Designing a nanobody against a clostridial FeoA domain protein

The site on this FeoA domain protein from Clostridia poses a problem of mixed chemistry. Its strands carry leucine and isoleucine side chains along a polar backbone, while the neighbouring helical surface holds both positive and negative charge. A binder has to cover the nonpolar groups without burying polar ones that are left with no partner. All structures and outcomes described here are predictions from a structural model, plausible but not verified by experiment.

Target sequence: MEKRKVLSKVEIGNLGKVLDINCEGDDRRRFLDLGVVKGTKIKPVLISPLGDPRAYEIRGSIIAFRKEDADKIEVFEV

Starting nanobody (VHH) sequence: QLQLVESGGGLVQPGGSLRLSCEASGFTFSSYAFGWYRQAPGKQRELVAFILPDGTAFYADSVKGRFTISRDNAKNTVYLQMNSLRPEDTAIYYCATFAKPPDYFHYKLVYWGKGTPVTVSS

In silico complex, binder last:
Amino acid sequence: MEKRKVLSKVEIGNLGKVLDINCEGDDRRRFLDLGVVKGTKIKPVLISPLGDPRAYEIRGSIIAFRKEDADKIEVFEV
Amino acid sequence: QLQLVESGGGLVQPGGSLRLSCEASGFTFSSYAFGWYRQAPGKQRELVAFILPDGTAFYADSVKGRFTISRDNAKNTVYLQMNSLRPEDTAIYYCATFAKPPDYFHYKLVYWGKGTPVTVSS
């Protein structure tokens, strides 16, 4: 059963547990500053009217990711 | 003293409309993001709408197309226009505010209102 996917593919309301971050340099540093590391739990909770970006809940905080950024985060969907 | 005061709740028939207001005081409104949570009896609280300082809005799938969040920085007020209301929208609605800490790209929840009840019933 396919539970491993990029964060952009996690269904609204489902939890994604970070497995890997597929980017380098400044983008990787930004994810680390947000607390996005292996084991971090991220949940897409809201969507903009056009379908992108989506808003995600991370450790009680809210952040918007566009699809291209969410595609860099590999998760296990719970 | 920081405050969020919700108003506009009430009893409404299915298919009806309500506009909730959240008046903020005691902080610099224009730099904060805001959200509306709701909690039905016996259910977990859920975030249904969220608005950034620049006006960019986000919605839960369950309310997208029916609810509109907006902000008026001149009046320090956030609104939730709720159209085509359904019985499952019955809940206490809470305004919440979120701050972006320096050197971060995300918004952290900092304050809640006391809530305004909404009942959608025949």
């Amino acid at each position: 059963m396919e539970k491993r996917k990029v964060l952009s593919k996690v269904e609204i309301g489902n939890l994604g547990k970070v497995l890997d971050i597929n980017c380098e340099g400044d983008d990787r540093r930004r994810f680390l500053d947000l607390g996005v590391v292996k084991g971090t739990k991220i949940k897409p909770v809201l969507i903009s009217p056009l379908g992108d970006p989506r808003a995600y809940e991370i450790r009680g905080s809210i952040i918007a990711f566009r699809k291209e950024d969410a595609d860099k985060i590999e998760v296990f969907e719970v | 003293q920081l405050q969020l005061v919700e108003s506009g709740g009430g009893l409404v028939q299915p298919g009806g409309s309500l506009r909730l207001s959240c008046e903020a005081s005691g902080f610099t409104f224009s730099s904060y993001a805001f959200g509306w949570y709701r909690q039905a009896p016996g259910k977990q609280r859920e975030l249904v709408a969220f608005i950034l300082p620049d006006g960019t809005a986000f919605y839960a799938d369950s309310v997208k197309g029916r609810f509109t969040i907006s902000r008026d920085n001149a009046k320090n007020t956030v609104y939730l226009q709720m159209n085509s209301l359904r019985p499952e929208d019955t809940a206490i609605y809470y305004c919440a505010t979120f701050a972006k800490p320096p050197d971060y790209f995300h918004y952290k929840l900092v304050y809640w209102g006391k809530g305004t009840p909404v009942t959608v019933s025949s």

Residues are numbered sequentially along each chain, not by an antibody scheme. Every mutation is in the binder, and each candidate is compared with the baseline, the best design up to that point.

The first candidate changes Y to L at position 104 and H to S at position 106, both in CDR3. Y104 has no steady contact with the target, while H106 rests against target L34, S61 and I63. Grafting the pair onto the starting design is predicted to improve its grip. L104 grazes target D33, and S106 keeps only the contact with I63. A smaller residue may fit better at 106, although this candidate cannot separate the two effects. Both mutations are carried forward.

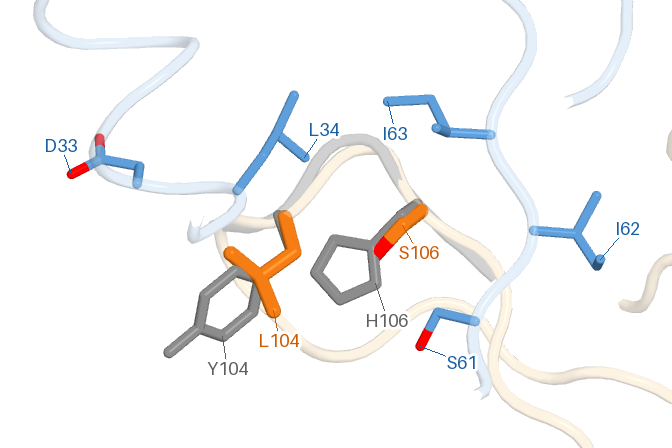
Y to L at 104 and H to S at 106, with old side chains in gray, new ones in orange, and target D33, L34, S61, I62 and I63 in blue. The close-ups each come from a single predicted structure, whose polar contacts are dashed; the text goes by what most predictions agree on, which may be fewer bonds.

The next candidate changes Y to W at position 107 in CDR3, where the backbone hydrogen-bonds to that of target I62. If tested, it should come out about level with the baseline. W107 keeps the bond, and the swap is probably tolerated because the bond uses only main-chain atoms. Y107 stays.

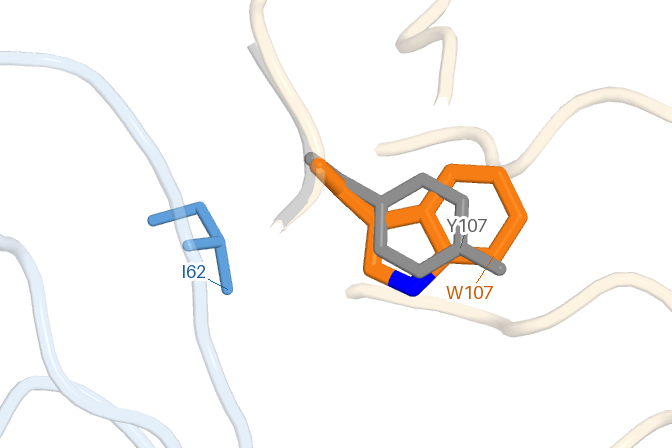
Y to W at 107, beside target I62.

In CDR2, Y to W at position 59 replaces a residue that makes a backbone hydrogen bond with target I47 and leans on P49. The mutation is predicted to make binding weaker. W59 keeps both interactions and also presses against I47, but the binder's framework residue K64 loses its own contact with I47. The larger ring may disturb the local fit more than it adds to it. The baseline keeps Y59.

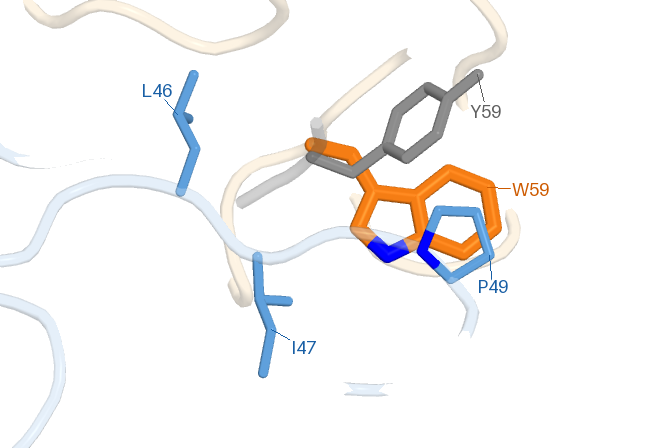
Y to W at 59, with target L46, I47 and P49.

Another candidate combines F to L at position 98 with S to L at position 106, both in CDR3. F98 lies against target I62, and S106 against I63. Engineered into the baseline, these mutations are expected to loosen binding greatly. L98 only brushes I62, while L106 reaches L34, S61 and I63, as the original histidine does. Thinner cover of I62, extra bulk at 106, or both could be responsible. Neither mutation is kept.

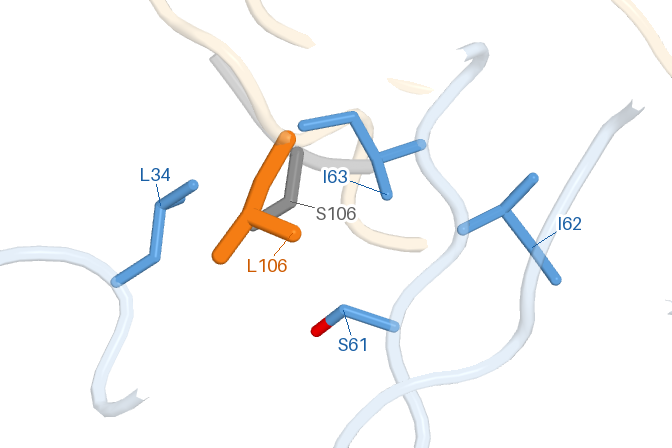
S to L at 106, with target L34, S61, I62 and I63.

S to Y at position 106 comes alone, again replacing the serine that touches target I63. Grafting it onto the baseline loosens the modelled grip. Y106 meets L34, S61 and I63, so it touches more of the target and still fares worse. Histidine, leucine and tyrosine all reach this patch and all appear in the poorer design of their comparison, which suggests that bulk here hinders the seating of the loop. Serine stays.

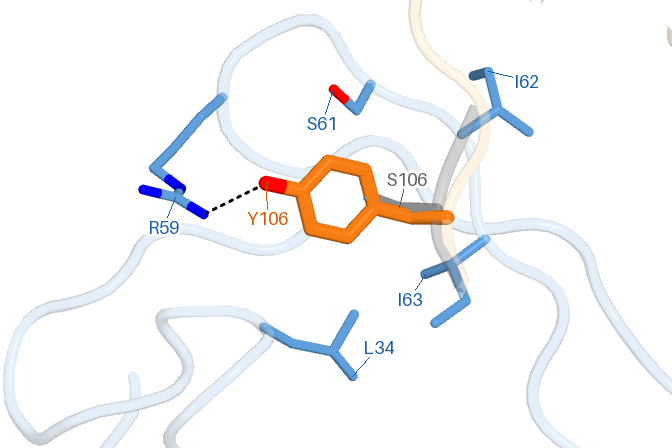
S to Y at 106, with target L34, R59, S61, I62 and I63.

Y to R at position 59 puts a flexible, positive side chain in place of the tyrosine that bonds to target I47 and touches P49. This candidate should come out behind the baseline. The backbone bond survives, but the P49 contact goes, and binder K64 again leaves I47. Arginine probably cannot offer proline the flat face that tyrosine does, and it is not adopted.

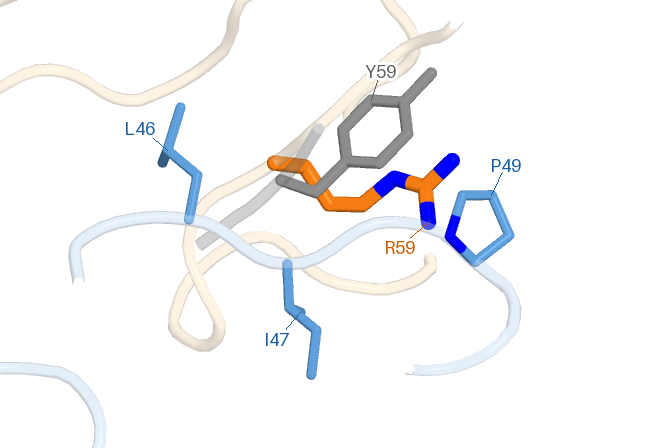
Y to R at 59, with target L46, I47 and P49.

Elsewhere in CDR2, T to L at position 56 alters a residue with no lasting target contact. The mutation makes predicted binding stronger. L56 settles against target P53, a loop residue that binder F58 also touches. The longer, nonpolar side chain likely extends an existing hydrophobic patch and shields more of the proline from water. L56 joins the baseline.

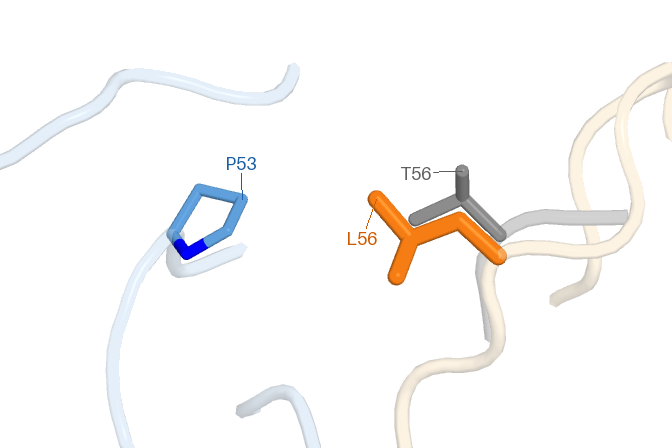
T to L at 56, beside target P53.

F to R at position 50, also in CDR2, replaces a ring that lies across target L46 and I62. Engineered into the baseline, it is predicted to loosen binding severely. The model cannot place this binder with confidence, so there are no new contacts to interpret. A likely cause is the cost of burying a charge against hydrocarbon side chains that cannot compensate it. F50 stays.

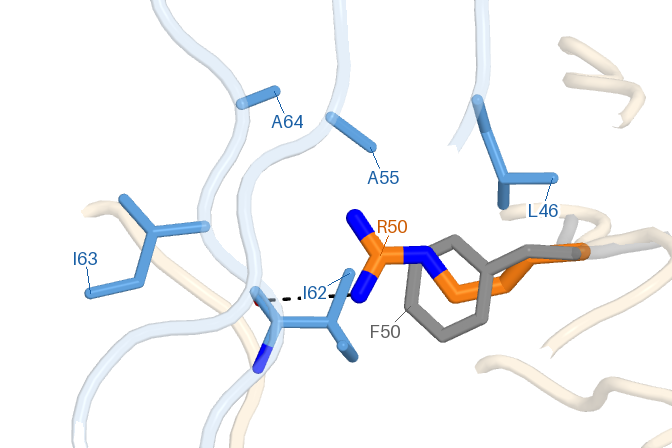
F to R at 50, with target L46, A55, I62, I63 and A64.

The next candidate pairs Y to D at position 59 with L to Y at position 104. Y59 makes its backbone bond to target I47, and in this baseline L104 rests against D33. Grafting on the pair is expected to loosen the grip greatly. D59 keeps the bond, Y104 skims D33 and S61, and binder F105 gains contact with target L34. These contacts do not explain so large a loss, and neither mutation can be singled out. Both are dropped.

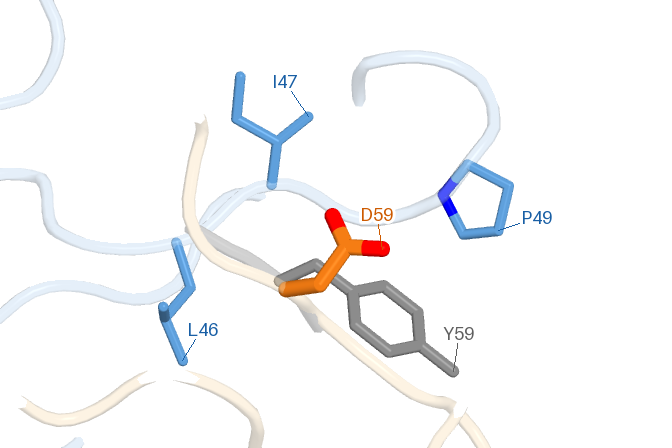
Y to D at 59, with target L46, I47 and P49.

Y to W at position 107 returns, now on the baseline containing L56, where Y107 still bonds to the backbone of target I62. If tested, it should finish roughly level. W107 holds the bond and this time also lies against I62, with no clear benefit. The main chain again seems to be what matters, and the baseline is unchanged.

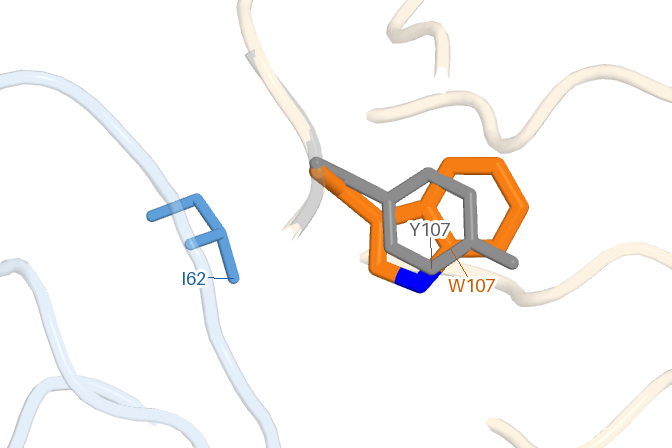
Y to W at 107, with target I62.

F to W at position 58 enlarges a CDR2 residue that sits among target L46, I47, S48, P53, R54, A55 and A64. The mutation makes computed binding far weaker. No reliable binding arrangement emerges. Tryptophan is still aromatic and largely nonpolar, so the likely problem is shape: the space that holds a phenyl ring may not admit an indole. F58 stays.

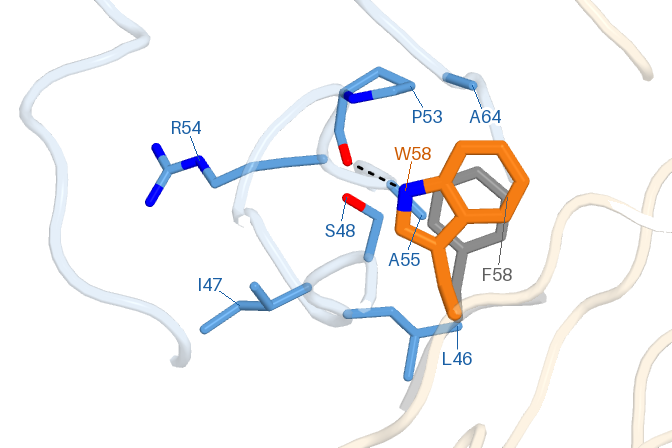
F to W at 58, with target L46, I47, S48, P53, R54, A55 and A64.

In CDR3, F to Y at position 98 comes together with F to D at position 105. F98 touches target I62, and in this baseline F105 lies against the helical residue R30. Engineered in together, the mutations tighten predicted binding. Y98 stays on I62 and D105 forms a salt bridge with R30, although binder L47 in the framework loses its contact with I62. A carboxylate is a natural partner for arginine, and tyrosine preserves the ring at 98, but either change could supply the gain. Both are carried forward.

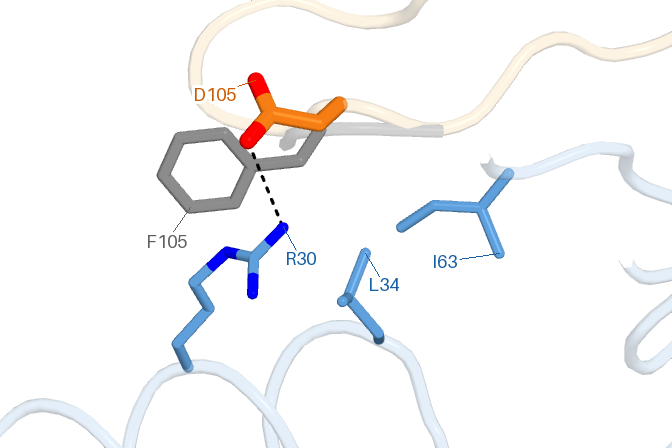
F to D at 105, with target R30, L34 and I63.

Another candidate changes D to F at position 105 and S to Y at position 106, replacing the partners of target R30 and I63. Grafting these onto the baseline is predicted to loosen its grip sharply. The salt bridge disappears, F105 lies against L34, and Y106 covers L34, S61 and I63. Tyrosine at 106 is unfavorable alone on an earlier baseline, and losing the charge pair or crowding two rings near L34 may add to the cost. Neither is kept.

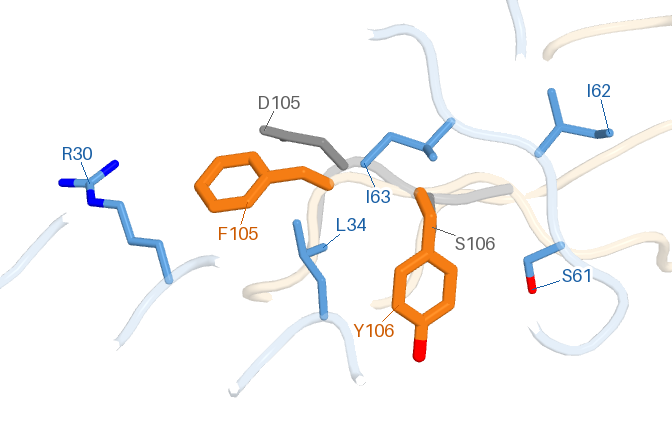
D to F at 105 and S to Y at 106, with target R30, L34, S61, I62 and I63.

F to L at position 50 is paired with K to Q at position 108 in CDR3. F50 spans target L46 and I62, whereas K108 only grazes G60 and S61. If tested, this candidate should fall behind the baseline. L50 touches L46 but no longer I62, and Q108 just brushes S61. Leucine may be too small to bridge the surface that the ring covers, though the change at 108 could also contribute. The baseline stands.

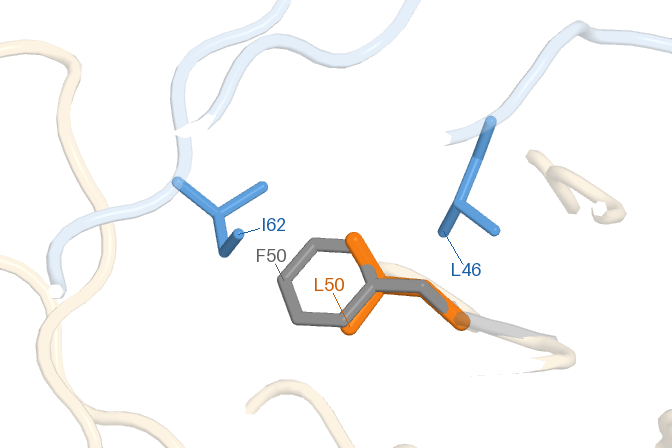
F to L at 50, with target L46 and I62.

F to A at position 58 leaves a methyl group where the ring meets target L46 to S48, P53 to A55, and A64. The mutation is predicted to make binding much weaker. The model finds no convincing placement for the binder. Alanine presumably leaves the space unfilled, which, together with the tryptophan result, points to a close size requirement. F58 is retained.

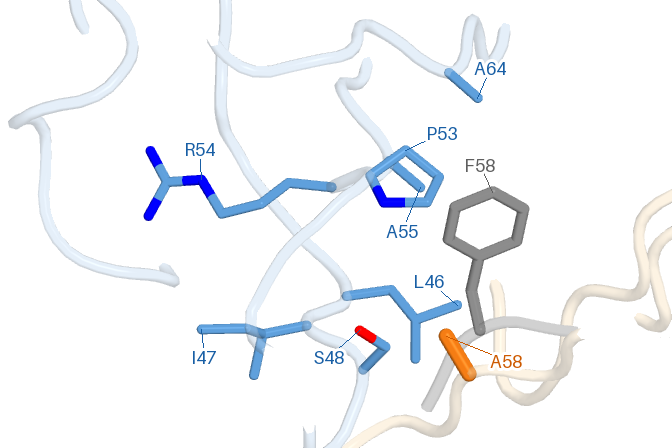
F to A at 58, with target L46, I47, S48, P53, R54, A55 and A64.

F to V at position 58 and Y to D at position 59 together replace that same ring and its neighbour, which bonds to target I47 and touches P49. Engineered into the baseline, they are expected to loosen binding drastically. The resulting complex is too uncertain to read contacts from. Valine may be too short to stand in for phenylalanine, and aspartate removes the ring beside P49, but their shares of the loss are unknown. Both are set aside.

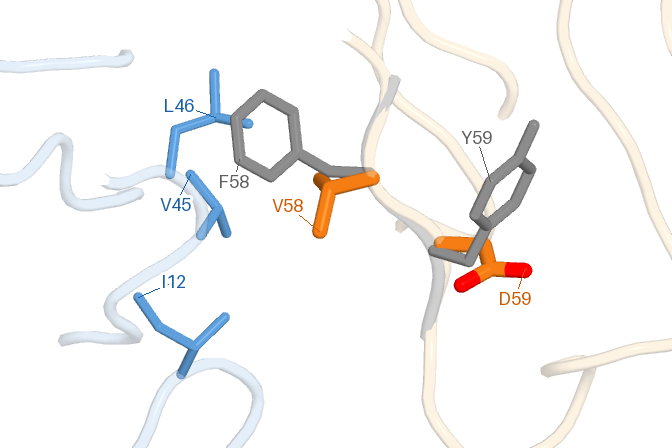
F to V at 58 and Y to D at 59, with the old binder laid onto the new pose, near target I12, V45 and L46.

In CDR3, P to G at position 102 comes with D to E at position 105. P102 has no stable target contact, and D105 forms the salt bridge with target R30. Grafting on the pair leaves the predicted grip about the same. G102 also makes no steady contact, E105 gives up the bridge and lightly touches L34, I62 and I63, and binder L104 gains contact with L34. Either the bridge is dispensable or the other changes offset its loss. The baseline keeps P102 and D105.

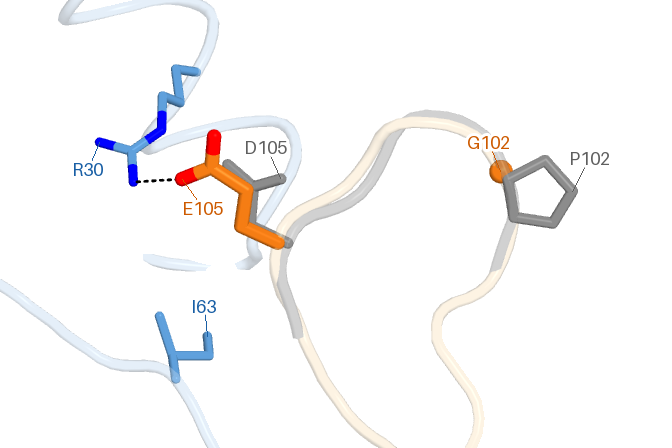
P to G at 102 and D to E at 105, with target R30 and I63.

The best design overall carries T to L at position 56, F to Y at 98, Y to L at 104, F to D at 105 and H to S at 106. It is predicted to bind far better than the starting nanobody, and its interface is modelled with confidence.

Final sequence: QLQLVESGGGLVQPGGSLRLSCEASGFTFSSYAFGWYRQAPGKQRELVAFILPDGLAFYADSVKGRFTISRDNAKNTVYLQMNSLRPEDTAIYYCATYAKPPDLDSYKLVYWGKGTPVTVSS

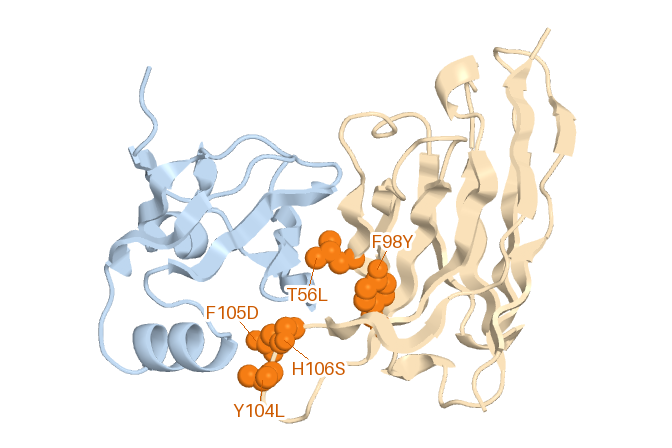
The whole final complex, with the target in pale blue, the binder in pale orange and the side chains that differ from the start as orange spheres.

The predictions favor a binder that covers the target's nonpolar strands and adjoining loops with closely fitted CDR2 side chains. Phenylalanine at binder position 58 is central, and both larger and smaller replacements fare very badly. Phenylalanine at 50 spans target L46 and I62, leucine at 56 extends the cover to P53, and tyrosine at 59 is preferred over every alternative tried. The binder's framework adds L47, D61 and K64, which meet target L46, I12 and I47 respectively. Backbone hydrogen bonds join binder 59 to target I47 and binder 107 to target I62, with either tyrosine or tryptophan acceptable at 107.

In CDR3, the predictions favor a small serine at 106. They also support an aromatic ring at 98 against target I62, leucine at 104 beside D33 and an acidic residue at 105 near R30, although these preferences come from paired mutations and the salt bridge is not shown to be essential. The changes to avoid are a positive charge at 50, resizing the residue at 58, replacing the tyrosine at 59 and adding bulk at 106, even where the new side chain touches more of the target.